# Side-chain replacements in a nanobody against a Methylobacterium DUF6894 protein

The target is a DUF6894 domain-containing protein from Methylobacterium; the sequence used may represent a single domain.

Target sequence: MTVPRDSRSRYRFHCTDGHVAIIDPKGLALADPTQVRFHAVEVALHAMERVGAGLDWSDWIVDVHDAQGRRVLLLAFREIMPLARAA

The binder is a 119-residue nanobody (VHH), with the starting sequence: EVQLVESGGGLVQPGGSLTLSCAASGFTFSRYSMAWYRQAPGKKRELVAGISSVVITIYMDSVKGRFTISRDNAKNSVYLQMNSLRAEDTAVYYCAARILEGWDLQQYWGQGTLVTVSS

The site centres on a helical stretch of the target, where hydrophobic F38, V41, V43 and L45 lie among H39, E42 and H46. The loop from I22 to K26 and the strand residue L28 extend this surface. Numbering is sequential along each chain and follows no antibody scheme. All structures and outcomes here are computed, and none has been measured.

Each variant is made from, and compared with, the best design so far, called the incumbent.

## 1. I56->V and R98->N

In CDR2, I56 rests against target V41, I80 and L83. In CDR3, R98 lies on target F38 and forms a salt bridge with E42. With both replaced, interaction with the target is predicted to be strongly disfavoured.

The variant cannot be placed reliably on the target. Losing the charge pair is a plausible cause, but the smaller side chain at 56 may also contribute.

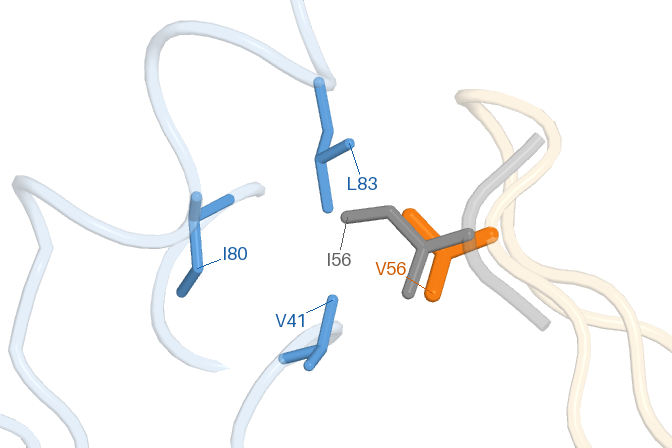
I56->V beside target V41, I80 and L83, with the old side chain in gray, the new one in orange and target residues in blue. Each close-up shows one of several predicted models, with close polar atoms joined by dashes; some don't hold up in repeat predictions, and the text doesn't count them.

## 2. R31->S and L105->I

R31 in CDR1 pairs with target E49, close to the like charge of target R50, while L105 in CDR3 touches target H39. The binder receives serine and isoleucine, respectively. What follows in the model is impaired binding.

S31 makes no persistent contact, and I105 touches target L28 and H39. Either the lost salt bridge or the altered branching at 105 could be responsible.

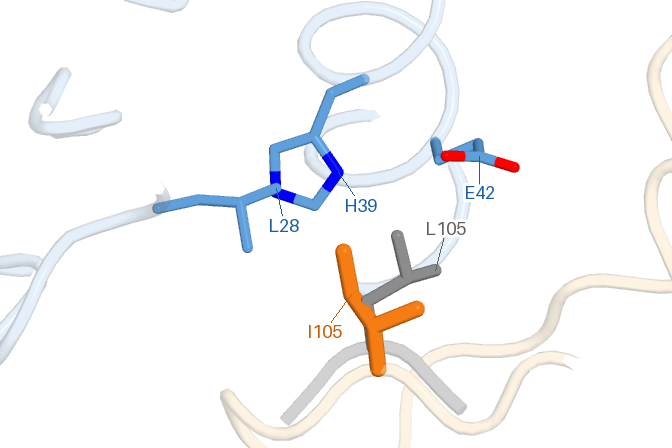
L105->I with target L28, H39 and E42.

## 3. L105->H

Here only L105, which contacts target H39, is replaced. According to the prediction, this variant binds far worse than the incumbent.

Histidine reaches target L28 and H39. Elsewhere, binder E101 gains a salt bridge with target R50, and binder V54 leaves target L83. Since local contact persists, the penalty may reflect partial burial of a polar ring.

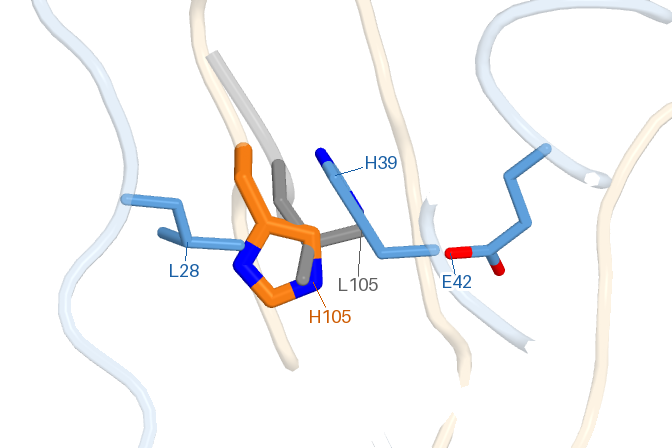
L105->H with target L28, H39 and E42.

## 4. S52->T

S52 in CDR2 only grazes target F38, V41 and L45. The expectation is that threonine strengthens binding, and this variant becomes the incumbent.

T52 settles against target L45, suggesting that its extra methyl group fills space along the hydrophobic helix face. The gain comes although binder R31 loses its salt bridge and binder V54 loses target L83.

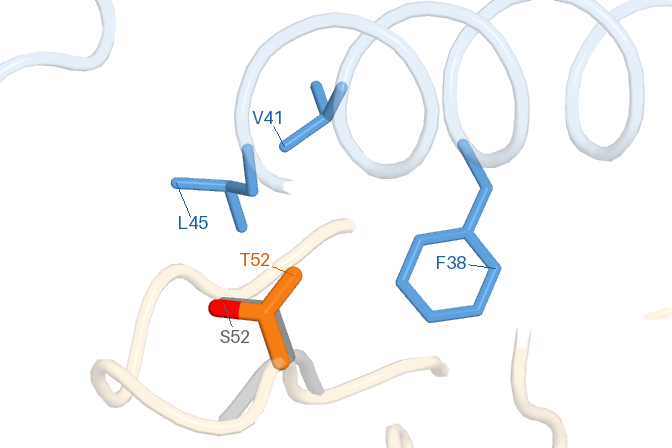
S52->T with target F38, V41 and L45.

## 5. T52->L

The new T52, in contact with target L45, is enlarged to leucine. There is reason to expect that binding becomes neither much stronger nor much weaker, so threonine stays.

L52 spans target F38, V41, E42 and L45. Other contacts rearrange: binder V55 gains target L83, for example, while binder I56 loses target I80. These gains and losses may offset one another.

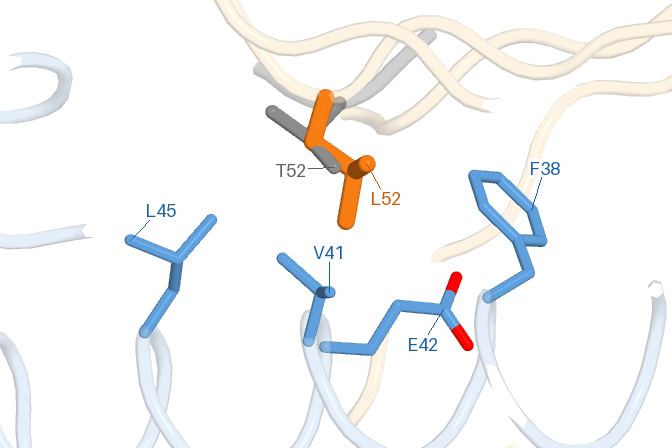
T52->L with target F38, V41, E42 and L45.

## 6. L105->A

In the incumbent, L105 lies against target L28 and H39. With alanine here, the modelled interaction is essentially unaffected, and leucine is retained.

A105 hardly reaches either residue, while binder R98 gains a hydrogen bond to target H39. Bulk at 105 appears dispensable, which suggests that histidine introduces a penalty of its own.

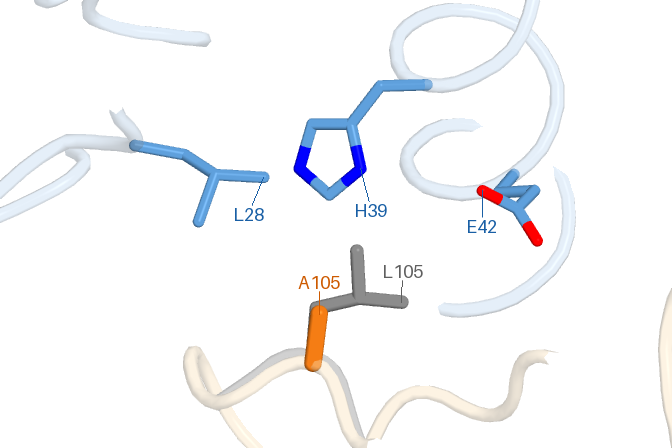
L105->A with target L28, H39 and E42.

## 7. L105->N

The same leucine, against target L28 and H39, is changed to asparagine. The predicted consequence is weaker binding.

N105 keeps both contacts, and binder E101 again pairs with target R50. Together with the histidine and alanine variants, this suggests that the patch tolerates a gap better than a polar group, which must shed water to fit.

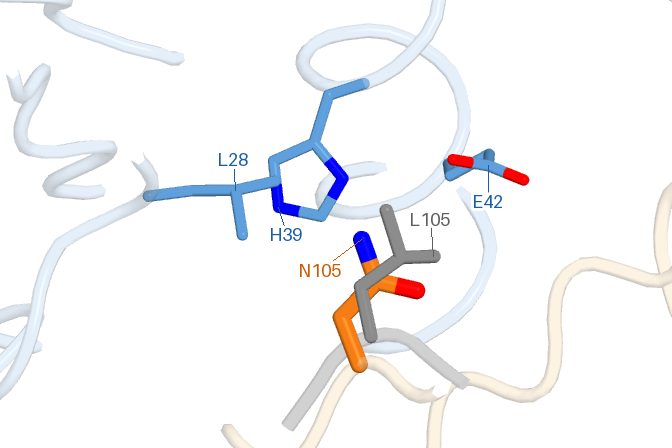
L105->N with target L28, H39 and E42.

## 8. G50->R and R98->M

Binder G50 in CDR2 makes marginal contact with target F38, while R98 touches that ring and pairs with target E42. By the prediction, the double variant binds far worse than the incumbent.

No dependable binding arrangement emerges. Methionine cannot form the salt bridge, and arginine in place of glycine may crowd target F38; the two effects cannot be separated.

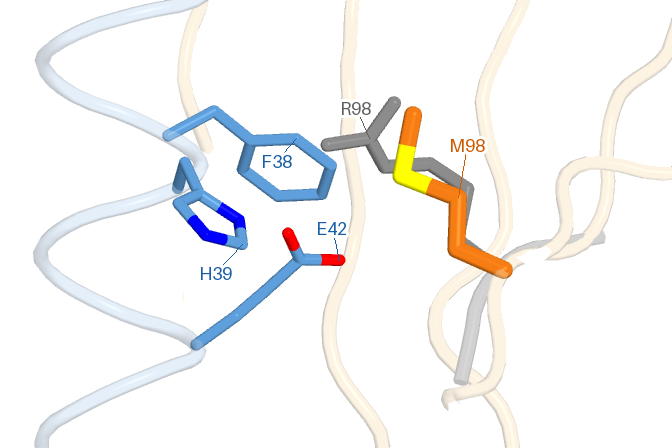
R98->M, with the variant laid onto the earlier design's pose, beside target F38, H39 and E42.

## 9. R98->H and G102->I

R98 engages target F38 and E42, and G102, also in CDR3, hydrogen-bonds through its backbone to target H46. The computed estimate is that these replacements leave binding about unchanged, and neither is kept.

H98 still touches target F38 and now hydrogen-bonds to E42, while I102 preserves the backbone bond. A polar partner for E42 may therefore suffice without a salt bridge, although new framework contacts with target Q35 and D32 could be compensating.

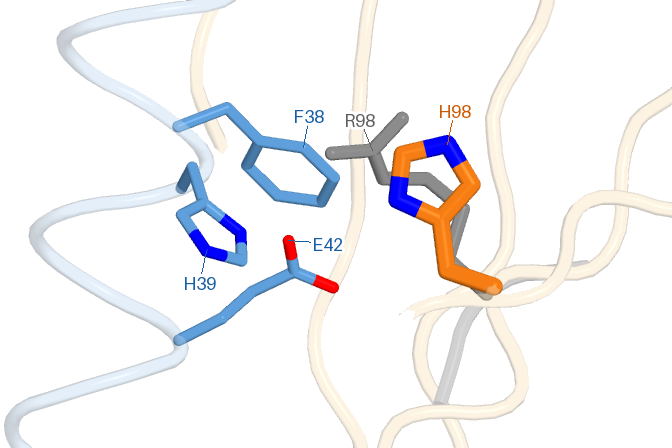
R98->H with target F38, H39 and E42.

## 10. I58->V and E101->R

I58 in CDR2 sits against target R37 and F38, whereas E101 in CDR3 has no lasting target contact. The two replacements together are expected to make binding stronger, and both are carried forward.

V58 keeps the same partners, and R101 likewise finds no stable one. In the framework, Y37 gains contact with target Q35, and L47 a backbone hydrogen bond to target D32. Both also appear in variant 9, however, so the contacts do not clearly explain the gain or assign it to either replacement.

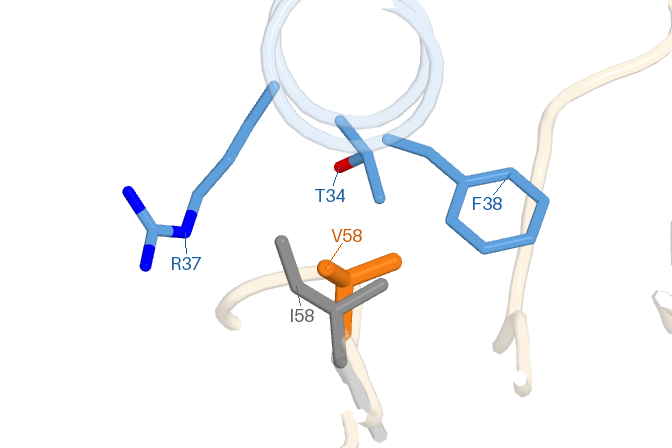
I58->V with target T34, R37 and F38.

## 11. Y59->T

Y59 in CDR2 only brushes target T34. In the threonine variant, interaction is predicted to be disfavoured.

T59 is similarly peripheral, but neighbouring binder M60 loses its contact with target T34. The tyrosine may help position this segment of the nanobody.

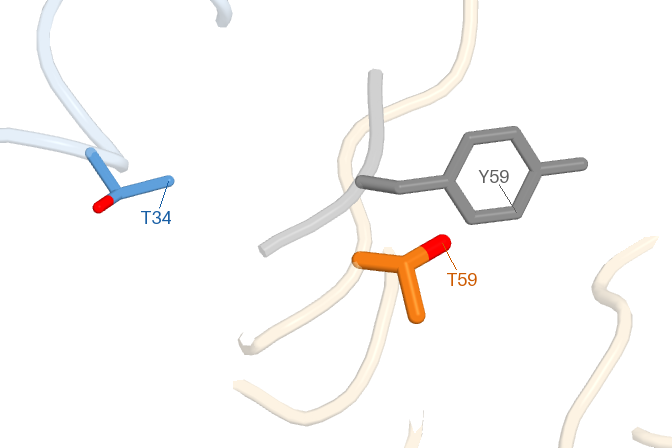
Y59->T with target T34.

## 12. I56->P

I56, now nestled among target V41, L45 and I80, is changed to proline. A large impairment of computed binding follows.

P56 retains V41 and I80 but loses L45. The framework contacts with target Q35 and D32 disappear, as does that of binder T52 with target F38. Proline probably fills the hydrophobic patch less well, and its constrained backbone may distort CDR2.

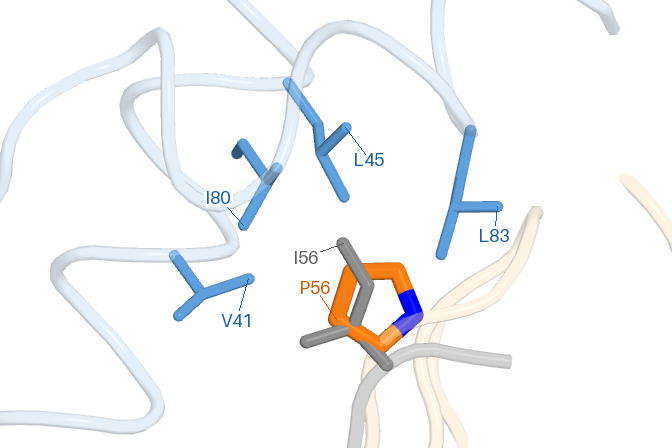
I56->P with target V41, L45, I80 and L83.

## 13. G102->L

G102 contributes a backbone hydrogen bond to target H46. According to the model, the leucine variant binds far worse than the incumbent.

That bond survives, but binder L47, M60 and L100 lose their links to target D32, T34 and V43, respectively. Leucine may shift how the nanobody sits. Size alone is an incomplete explanation, because isoleucine is tolerated alongside R98->H in variant 9.

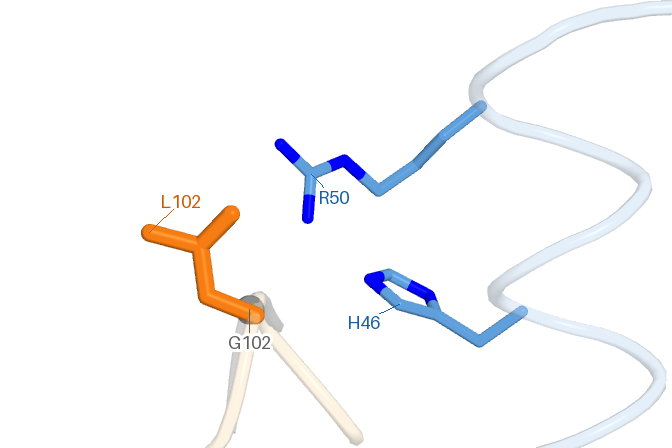
G102->L with target H46 and R50.

## 14. W103->F

W103 in CDR3 covers the target loop from I22 to K26 and reaches V43. The expectation is that phenylalanine leaves binding much the same, and tryptophan stays.

F103 retains target I22 through P25 but gives up K26 and V43. A smaller aromatic ring apparently supplies most of the useful packing.

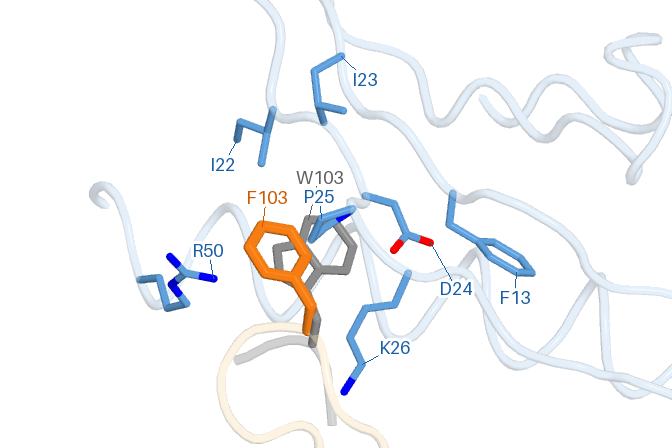
W103->F with target F13, the I22 to K26 loop and R50.

## 15. S33->N

S33 in CDR1 touches target F38 and hydrogen-bonds to E42. There is reason to expect that asparagine makes binding stronger, and this variant becomes the incumbent.

N33 preserves both interactions and also packs against target E42, while binder W103 loses target K26. The longer polar side chain probably fits more closely around the glutamate.

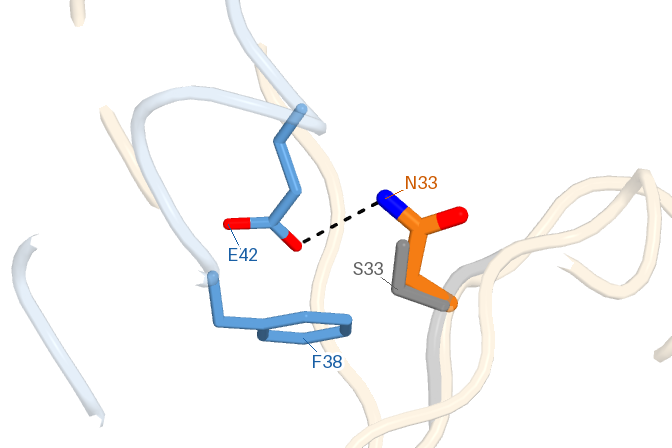
S33->N with target F38 and E42.

## 16. V58->Q and G102->S

V58 contacts target R37 and F38, and the G102 backbone bonds to target H46. With glutamine and serine in their places, the modelled interaction is disfavoured.

All these contacts persist, so they do not explain the decline. A polar amide beside target F38 or reduced backbone freedom at 102 could each contribute.

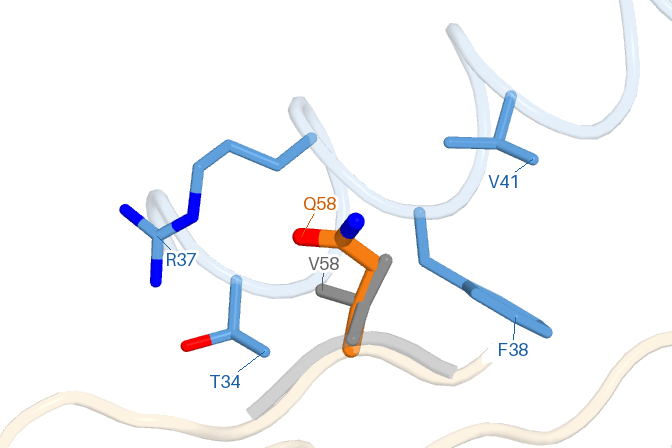
V58->Q with target T34, R37, F38 and V41.

## The final design and the target's preferences

Variant 15 is the best overall. It carries S33->N, S52->T, I58->V and E101->R, ranks far above the start, and has a confidently predicted interface.

Final sequence: EVQLVESGGGLVQPGGSLTLSCAASGFTFSRYNMAWYRQAPGKKRELVAGITSVVITVYMDSVKGRFTISRDNAKNSVYLQMNSLRAEDTAVYYCAARILRGWDLQQYWGQGTLVTVSS

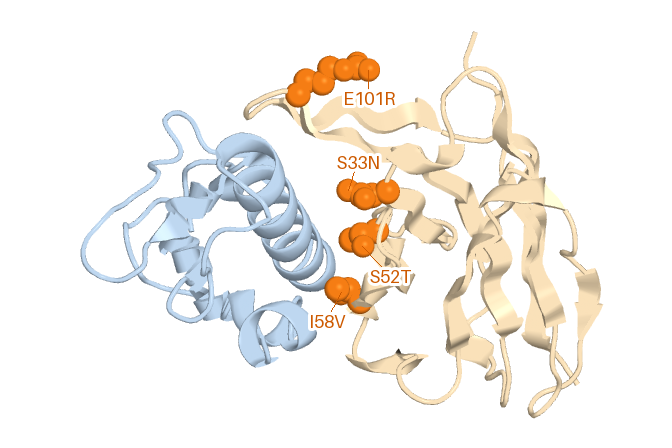
The final complex, with the target in pale blue, the binder in pale orange and side chains that differ from the start as orange spheres.

The predictions favour a binder that covers the target's hydrophobic helix face while supplying polar partners for E42. In CDR2, this means threonine or leucine at 52 against target F38 and L45, isoleucine at 56 against V41, L45 and I80, and a compact aliphatic residue at 58 against R37 and F38. The benefit of valine at 58 is seen only together with R101. Target E42 is served by asparagine at binder position 33 and arginine, or possibly histidine, at 98.

In CDR3, the predictions favour an aromatic ring at 103 over the target loop, a nonpolar residue at 105, and glycine as the safest choice at 102. Binder L100 on the helix, the salt bridge from binder D104 to target K26, and framework residues Y37, K44, L47 and M60 complete the interface, though none is varied here.

The single replacements predicted to weaken binding are proline at 56, threonine at 59, leucine at 102, and histidine or asparagine at 105. Asparagine or methionine at 98 and glutamine at 58 also merit caution, although each appears only in a double variant.